Side-Chain Substitutions in an Antibody Fv Against a Bacterial Lipoprotein

A glutamine in a loop between two strands marks the binding site on this target, a bacterial periplasmic or secreted lipoprotein, or possibly one domain of it. The binder is an antibody Fv. All structures and binding effects here are computed and would need testing by experiment.

Target: MERLRSANGKEVLRKLKKAGFEIVRIKGSAHYLRHPQTKRFTSVHIHGNKDIPVSLLHKIIVHQAGLKIKDFNEL

Starting design: VH: EVQLVESGGGLVQPGGSLRLSCAASGYSVRGRANHWVRQAPGKGLEWVGMIYTFFDKIRFNPNFKDRFTISADTSKNTAYLQMNSLRAEDTAVYYCATPDLNSGAFHYWGQGTLVTVSS VL: DIQMTQSPSSLSASVGDRVTITCKSSQSVILSFSGINYLAWYQQKPGKAPKLLIYWASTLQSGVPSRFSGSGSGTDFTLTISSLQPEDFATYYCQQDYEFPYTFGQGTKVEIK

Computed backbone of the complex, before any changes:
Amino acid sequence: MERLRSANGKEVLRKLKKAGFEIVRIKGSAHYLRHPQTKRFTSVHIHGNKDIPVSLLHKIIVHQAGLKIKDFNEL
Amino acid sequence: EVQLVESGGGLVQPGGSLRLSCAASGYSVRGRANHWVRQAPGKGLEWVGMIYTFFDKIRFNPNFKDRFTISADTSKNTAYLQMNSLRAEDTAVYYCATPDLNSGAFHYWGQGTLVTVSS
Amino acid sequence: DIQMTQSPSSLSASVGDRVTITCKSSQSVILSFSGINYLAWYQQKPGKAPKLLIYWASTLQSGVPSRFSGSGSGTDFTLTISSLQPEDFATYYCQQDYEFPYTFGQGTKVEIK
Repeated sequence: MERLRSANGKEVLRKLKKAGFEIVRIKGSAHYLRHPQTKRFTSVHIHGNKDIPVSLLHKIIVHQAGLKIKDFNEL
Repeated sequence: EVQLVESGGGLVQPGGSLRLSCAASGYSVRGRANHWVRQAPGKGLEWVGMIYTFFDKIRFNPNFKDRFTISADTSKNTAYLQMNSLRAEDTAVYYCATPDLNSGAFHYWGQGTLVTVSS
Repeated sequence: DIQMTQSPSSLSASVGDRVTITCKSSQSVILSFSGINYLAWYQQKPGKAPKLLIYWASTLQSGVPSRFSGSGSGTDFTLTISSLQPEDFATYYCQQDYEFPYTFGQGTKVEIK
């Protein structure tokens, strides 16, 4: 129904932190995050201000992080 | 300040049912996981399960499958443990707990409510 | 499921003693990416809820006296009380929060000699 808003890696990282995810490792541009209460795990690559491709964004946010699209867009 | 208050404990016959409540203040039950932990008299701690409604996540200790359910009412800021088909071994103090947001460890606990399953 | 085994089950000690309690997990509770051990220690006095002492195996919870310390990694963990005080006579539990279901050790009762 609602579609994911486009976002770059920095925006996704900020929203994941606001949703309770914590960075547990940084390796190069890759930022690895884990939610201490849900035990979910995801990763985000930071490449300046370039938007993340929609299919990868959906994987990060919905499949890995377990966020609803509406909640991500509103964060 | 975070506070948790359990209620609903008491004496119940084997095979009976009981619903425990965990009234929370100082945070929204939607935005943080709520856990149940029990302790039989003279015994250790046993994790029962959790709910985290923001993520639509419920998890149970397999030892309680099919007999216990966990729910929450965000409008009342309260989590619930529904216990069915109760047995004598379910006699315990039942605590609710919520993790510290940074560590994820159980920093906040209620006072506990006693459930006694006896004829 | 990750099983947690504490040793000893009980001990008797005097005020001022150094007390060491061990906890072993049946599987590793370290997240290799971060090096964080998802292992907590709790103190419980009769009639009271547990009190968090240590998280991430070795990080002291705010407000907990510095005589408490935690060490270990992976599967083997230790809680140490450097100089036992009268208020430390209690039961101590380790707990993993690495994965569901969360599991506790069986407890170690520290009694006055």

Binder residues are labelled HC (heavy chain) or LC (light chain) and numbered sequentially along each chain, not by an antibody scheme. Unlabelled residues are the target's. The glutamine, Gln37, initially lies against HC Ala33, HC Tyr52 and HC Pro99. Each variant is compared with the reference, the best design so far, beginning with the starting design.

1. HC Arg30→Met + HC Phe55→Leu. HC Arg30, in CDR-H1, forms a salt bridge with Asp71, while HC Phe55, in CDR-H2, rests against Phe21, His35, Thr38, Gly66 and Leu67. Once these substitutions are introduced, the Fv is predicted to be a far weaker binder. No reliable pose emerges. Losing a charge pair and a broad aromatic surface could each be costly, and the reference stands.

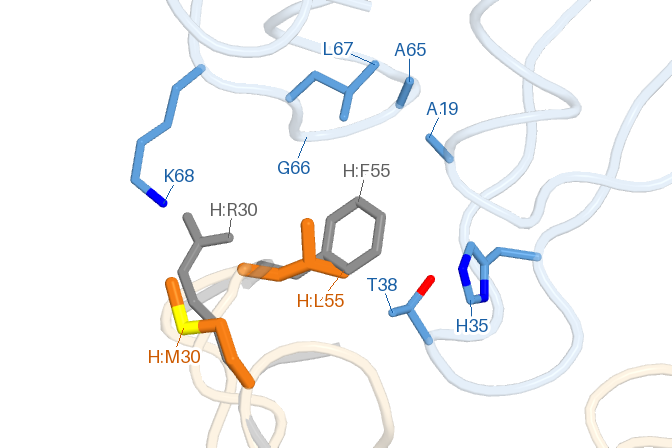
HC Arg30→Met + HC Phe55→Leu laid onto the earlier pose near His35, Leu67 and Lys68, with old side chains gray, new ones orange and target residues blue. Dashes in these pictures mark polar contacts in a single prediction; a bond that most other predictions lack is treated as absent in the text.

2. LC Ser32→Asn + LC Ser34→Leu + LC Phe100→Arg. In CDR-L1, LC Ser32 has no lasting contact and LC Ser34 touches Val24; in CDR-L3, LC Phe100 lies against Lys39. Here the substitutions sharply lower predicted binding, and the Fv cannot be placed with confidence. Arginine may be repelled by Lys39, or leucine may crowd Val24.

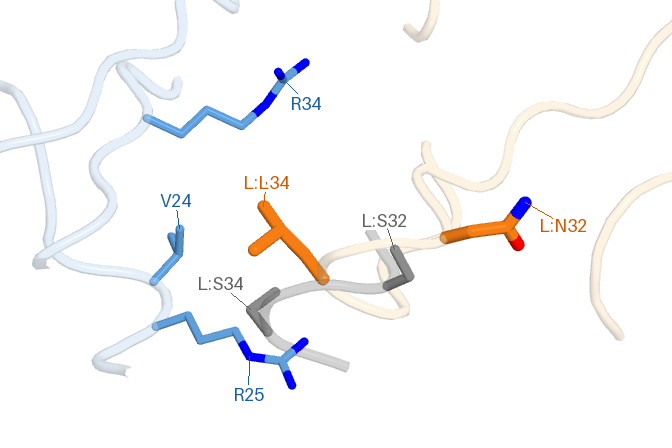
LC Ser34→Leu + LC Ser32→Asn, with Val24, Arg25 and Arg34.

3. HC Phe55→Leu + LC Ser34→Tyr. The original residues cover the patch around His35 and Leu67 and touch Val24, respectively. There is reason to expect that this pair makes binding much weaker. The pose is again uncertain. Leucine may underfill the patch, but both variants carrying it have other changes, so its own effect is unknown.

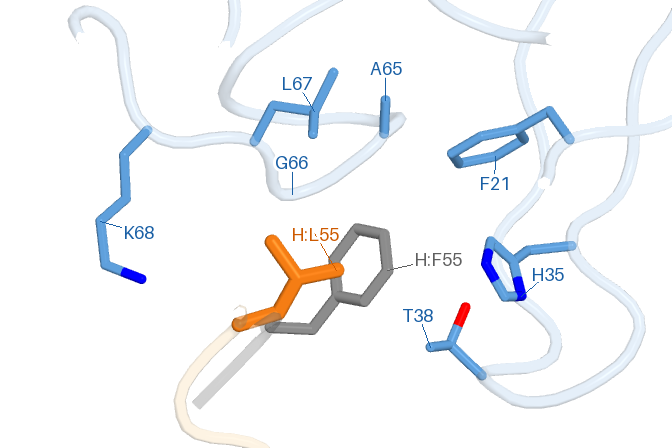
HC Phe55→Leu laid onto the earlier pose, with Phe21, His35, Thr38 and Leu67.

4. HC Tyr52→Ala + LC Phe100→Tyr. HC Tyr52, in CDR-H2, spans His35, Gln37 and Thr38, and LC Phe100 meets Lys39. With both replaced, the Fv becomes a much weaker binder in the model and has no dependable pose. Removing a whole ring from the glutamine loop seems a likelier cause than adding a hydroxyl near Lys39.

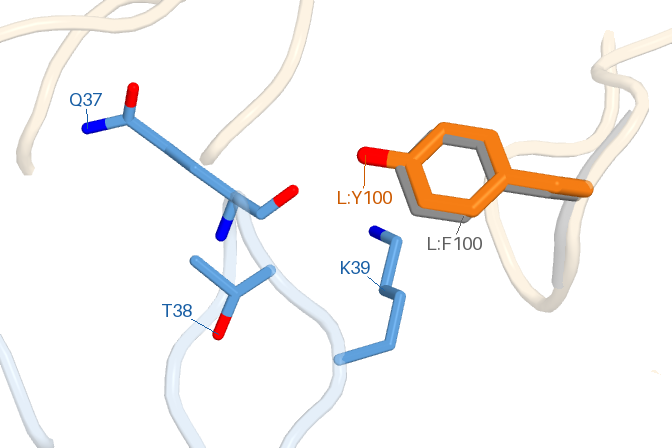
LC Phe100→Tyr laid onto the earlier pose, with Gln37, Thr38 and Lys39.

5. LC Tyr38→Gln + LC Asp97→Ser + LC Phe100→Ser. LC Tyr38, in CDR-L1, lies against Arg34 and hydrogen-bonds to it. Lys39 has a backbone hydrogen bond with LC Asp97 and contacts LC Phe100. Here the substitutions greatly reduce computed binding, leaving the pose unresolved. Aromatic rings pack well along arginine and lysine side chains, and smaller polar residues probably cannot replace that surface.

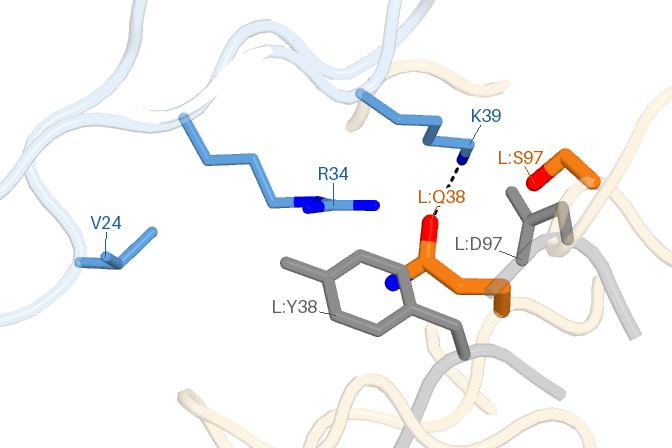
LC Tyr38→Gln + LC Asp97→Ser, with Val24, Arg34 and Lys39.

6. HC Ser103→Lys. This CDR-H3 serine has no persistent contact with the target. There is reason to expect that the substitution makes binding far stronger, and the variant becomes the reference. HC Lys103 and HC Asp100 both gain backbone hydrogen bonds with Gln37, HC Tyr52 bonds to His35, and HC Asn102 reaches Gly20. HC Lys57 also no longer sits close to the like-charged Arg40. Since the lysine forms no salt bridge, it probably helps by settling CDR-H3 against the glutamine.

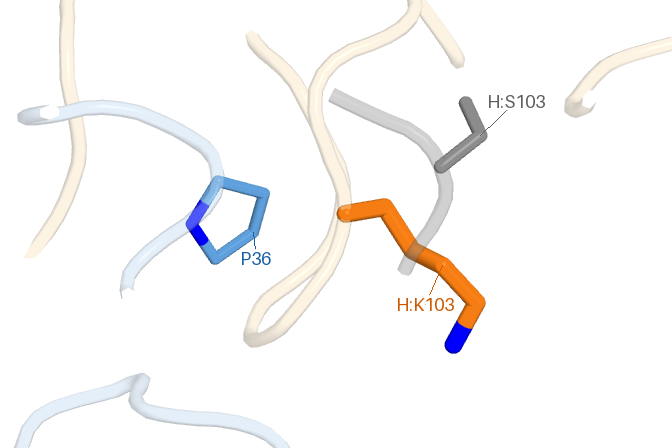
HC Ser103→Lys, with Pro36.

7. HC Asp56→Leu + LC Tyr98→Arg + LC Tyr102→Ala. HC Asp56, in CDR-H2, pairs with Lys68. In CDR-L3, LC Tyr98 grazes Arg34 and Lys39, and LC Tyr102 both contacts and hydrogen-bonds to Lys39. Once these changes are made, the Fv is predicted to bind more weakly. Leucine merely touches Lys68, alanine falls out of contact, and the bond from HC Tyr52 to His35 disappears. A backbone hydrogen bond between LC Arg98 and Arg34 and a new salt bridge from LC Asp97 to Lys39 apparently fail to compensate.

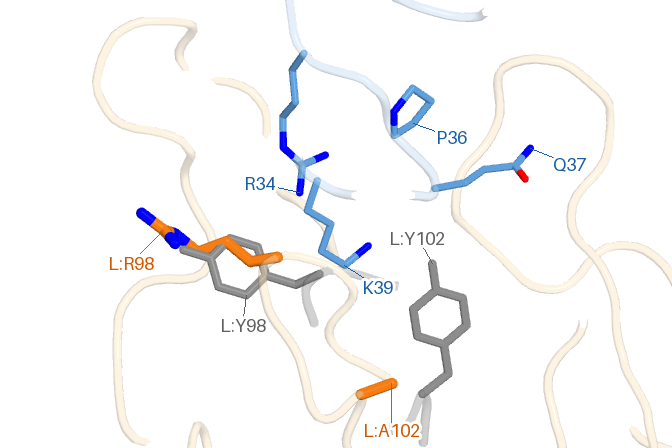
LC Tyr98→Arg + LC Tyr102→Ala, with Arg34, Gln37 and Lys39.

8. HC Pro99→Arg + HC Asn102→Gly + LC Tyr98→Leu. In CDR-H3, the proline touches Gln37 and the asparagine Gly20; the tyrosine only brushes Arg34 and Lys39. Here the combination lowers predicted binding. The Fv adopts a different pose, in which HC Gly102 bonds to Ile23 backbone to backbone, while HC Arg99 and LC Leu98 find no steady partner. Arginine may be too long for the space beside Gln37.

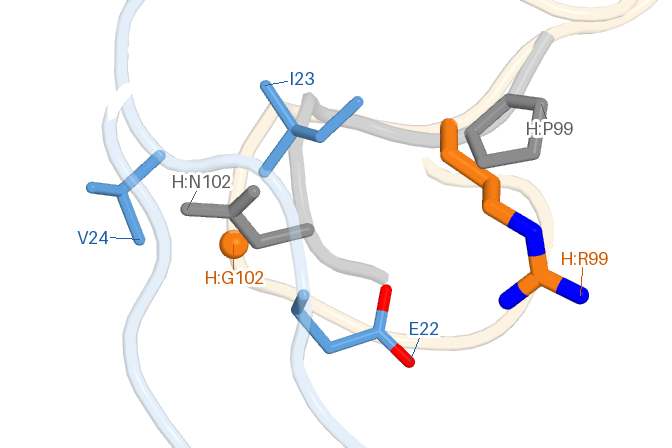
HC Asn102→Gly + HC Pro99→Arg, with the old binder laid onto the new pose near Glu22, Ile23 and Val24.

9. HC Phe54→Pro + LC Phe33→Trp. HC Phe54, in CDR-H2, contacts Leu67 and Asp71 and has a backbone hydrogen bond with Lys68. LC Phe33, in CDR-L1, meets Val24, Arg25 and Tyr32. There is reason to expect much weaker binding from this pair, for which no trustworthy pose is found. Proline lacks an amide hydrogen and may distort CDR-H2, while tryptophan may be too bulky.

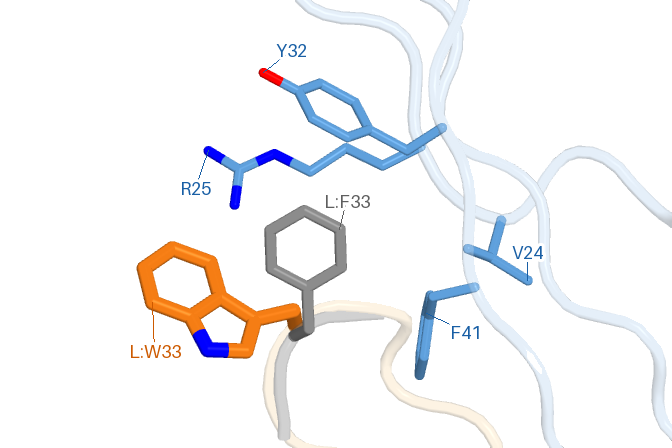
LC Phe33→Trp laid onto the earlier pose, with Val24, Arg25, Tyr32 and Phe41.

10. HC Pro99→Asn + LC Phe33→Lys. The proline rests on Gln37, and the phenylalanine on Val24, Arg25 and Tyr32. Once both are replaced, the Fv is modelled as a tighter binder and becomes the reference. HC Asn99 stays against Gln37, and LC Lys33 lies along Arg25, Tyr32 and Phe41. Gln37 trades its hydrogen bonds with HC Ala33 and HC Asp100 for bonds with HC His35 and HC Gly104, and LC Tyr102 bonds to the Pro36 backbone. A compact amide may suit the glutamine, and lysine can lie favorably against aromatic rings, but neither substitution can be credited alone.

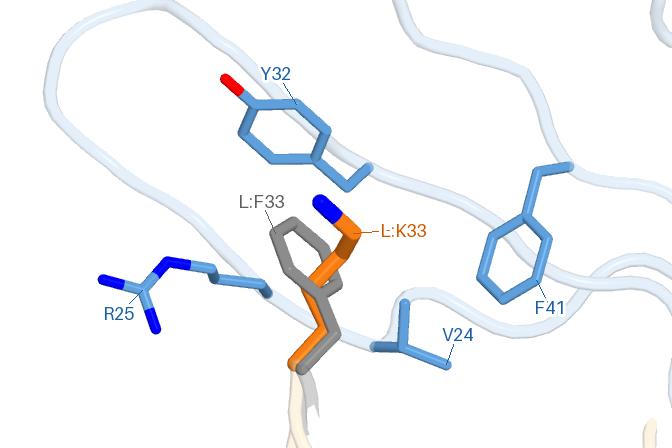
LC Phe33→Lys, with Val24, Arg25, Tyr32 and Phe41.

11. HC Arg30→Lys. The arginine pairs with Asp71 but also sits near the positive Lys68. Here the substitution lowers computed binding. Lysine keeps the salt bridge and avoids the close approach to Lys68, so the contacts do not explain the loss. Arginine's broader guanidinium group may simply hold the carboxylate better.

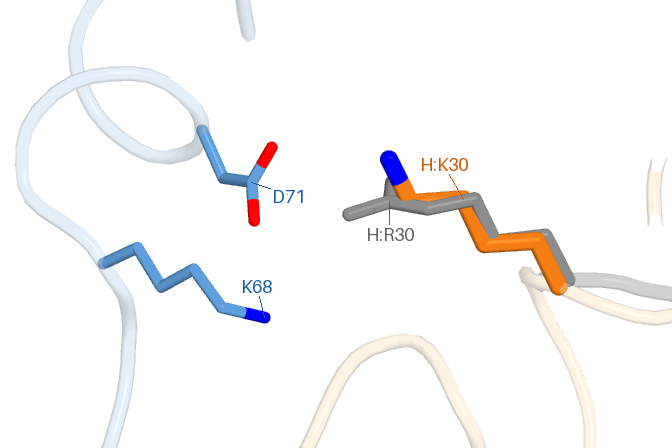
HC Arg30→Lys, with Lys68 and Asp71.

12. HC Arg30→His + HC Asn102→Phe. HC Arg30 pairs with Asp71, and HC Asn102 now touches Gly20 and Phe21 and hydrogen-bonds to the backbones of Lys17 and Phe21. There is reason to expect that these substitutions make binding much weaker. Histidine, shorter and mostly neutral, loses Asp71. Phenylalanine touches Lys17 and Gly20 without hydrogen bonding, while HC Leu101 leaves Gly20 and LC Lys33 leaves Arg25. The broken salt bridge and added bulk may both contribute.

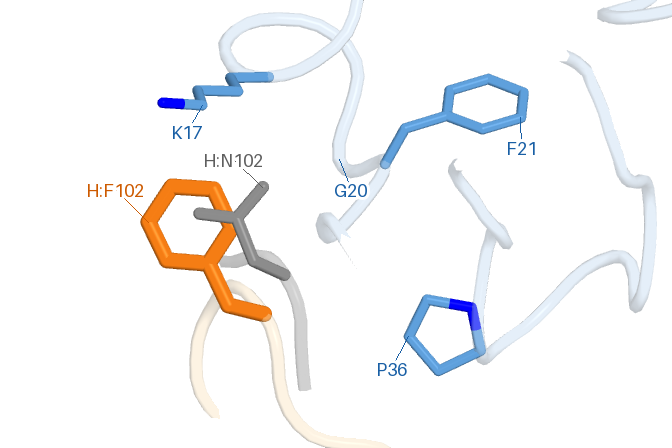
HC Asn102→Phe, with Lys17, Gly20, Phe21 and Pro36.

13. HC Asn102→Gly + LC Leu31→Phe + LC Tyr98→Leu. The asparagine bonds to the Lys17 and Phe21 backbones, LC Leu31 in CDR-L1 contacts Val24, Arg34 and Phe41, and the tyrosine has a backbone hydrogen bond with Arg34. Once these substitutions are introduced, the Fv is predicted to be a tighter binder and becomes the reference. Glycine only skims the target, LC Phe31 lies against Arg34 and Phe41, and leucine preserves the backbone bond. HC Met50 reaches Gln37, HC Leu101 reaches Lys18 and LC Ile36 reaches Val24, although HC His35 and HC Gly104 release Gln37 and HC Phe54 leaves Leu67. Improved packing may outweigh the lost hydrogen bonds. The same glycine and leucine appear in variant 8, so their value may depend on their companions.

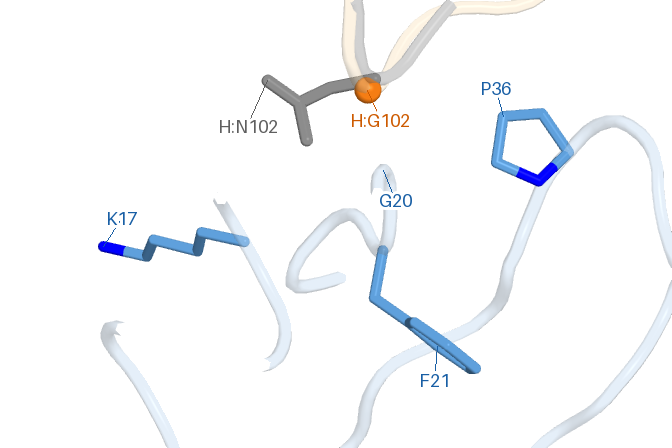
HC Asn102→Gly, with Lys17, Gly20, Phe21 and Pro36.

14. LC Leu98→Arg. The leucine engages Arg34 through a backbone hydrogen bond. Here the substitution keeps predicted binding about steady, and the reference is retained. Arginine preserves the bond, though it brings like charges together; HC Phe54 regains Leu67 and HC Met50 loses Gln37. Side-chain identity probably matters little at this position.

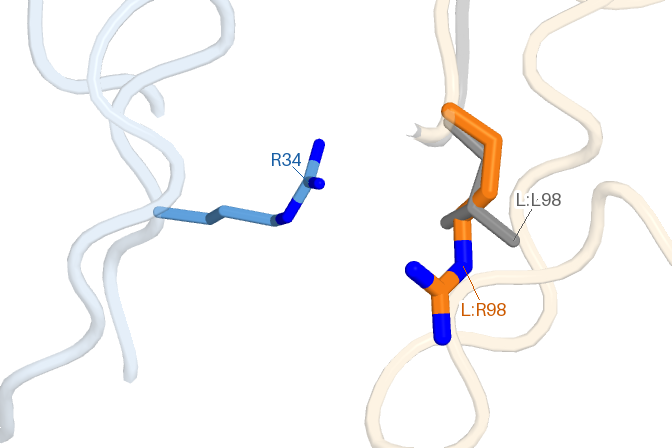
LC Leu98→Arg, with Arg34.

15. HC Tyr52→Trp + HC Leu101→Val + LC Lys33→Asp. The tyrosine bonds to His35 and lies against it and Gln37, the CDR-H3 leucine touches Lys18 and Gly20, and the lysine meets Phe41. There is reason to expect far weaker binding, and the model settles on no reliable pose. Tryptophan lacks the tyrosine hydroxyl and may crowd the loop, while valine and aspartate may fall short of their partners.

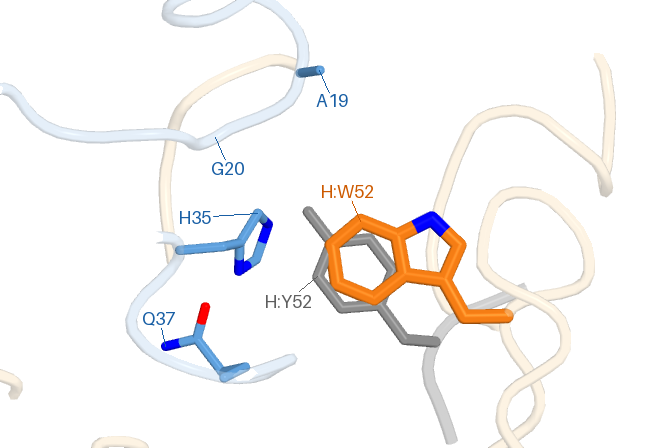
HC Tyr52→Trp, with Gly20, His35 and Gln37.

16. LC Tyr38→Phe. In the current reference, this tyrosine lies against Arg34. Once its hydroxyl is removed, the Fv is predicted to be a weaker binder. The ring still meets Arg34, HC Lys103 gains a salt bridge with Glu22, and LC Tyr102 bonds to the Pro36 backbone, so the contacts leave the decline unexplained. The hydroxyl bonds to Arg34 in the starting design and may still favor this polar setting.

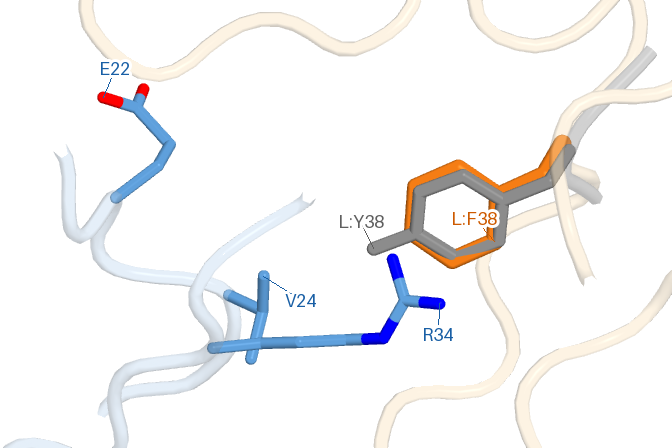
LC Tyr38→Phe, with Glu22, Val24 and Arg34.

17. HC Tyr52→Asp + LC Lys33→Trp. The tyrosine engages His35 and Gln37, and the lysine rests on Phe41. Here the pair greatly lowers computed binding and leaves the pose in doubt. Aspartate probably cannot cover the loop as the ring does, and tryptophan may again be too large.

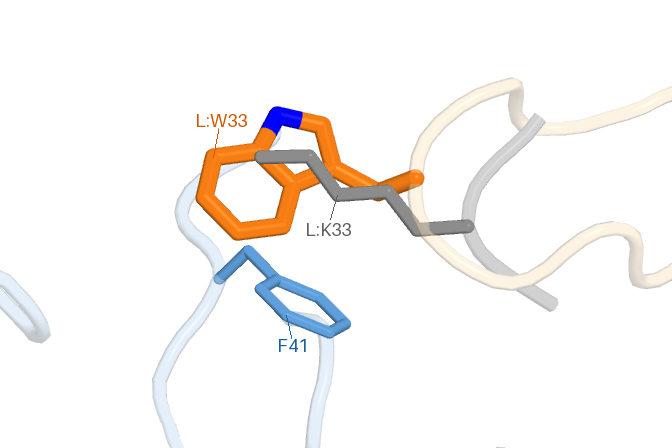
LC Lys33→Trp, with Phe41.

The best design is variant 13, with a confidently modelled interface and far stronger predicted binding than the starting design. It carries HC Pro99→Asn + HC Asn102→Gly + HC Ser103→Lys + LC Leu31→Phe + LC Phe33→Lys + LC Tyr98→Leu.

Final design: VH: EVQLVESGGGLVQPGGSLRLSCAASGYSVRGRANHWVRQAPGKGLEWVGMIYTFFDKIRFNPNFKDRFTISADTSKNTAYLQMNSLRAEDTAVYYCATNDLGKGAFHYWGQGTLVTVSS VL: DIQMTQSPSSLSASVGDRVTITCKSSQSVIFSKSGINYLAWYQQKPGKAPKLLIYWASTLQSGVPSRFSGSGSGTDFTLTISSLQPEDFATYYCQQDLEFPYTFGQGTKVEIK

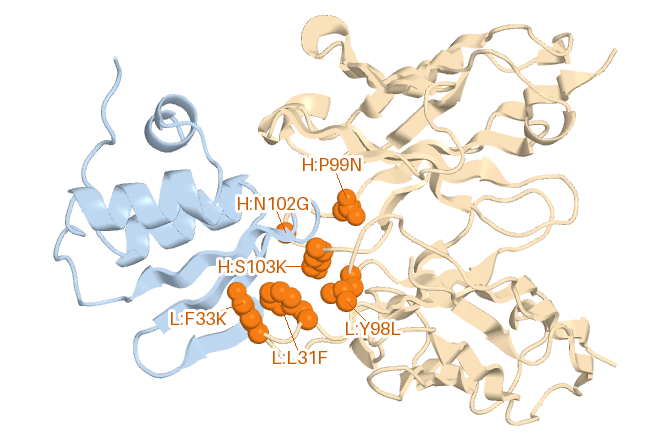
The final complex, with the target pale blue, the binder pale orange and side chains that differ from the start as orange spheres.

The predictions favor a binder that encloses Gln37, with lysine at HC 103, a compact amide at HC 99 and tyrosine at HC 52, which also bonds to His35. The lysine is the only improvement shown in isolation. Beside this loop, they favor phenylalanines at HC 54 and HC 55, arginine at HC 30 for Asp71, and aspartate at HC 56 for Lys68.

On the light chain, the favored designs set aromatic rings against basic side chains: LC Phe31 and LC Tyr38 at Arg34, and LC Phe100 and LC Tyr102 at Lys39. LC Lys33 suits Phe41, while LC 98 accepts either leucine or arginine.

The predictions argue against even the conservative HC Arg30→Lys and LC Tyr38→Phe. On the less direct evidence of combined substitutions, they also disfavor replacing HC Tyr52, shrinking the rings at His35 and Lys39, and adding bulk at HC 99, HC 102, LC 33 or LC 34.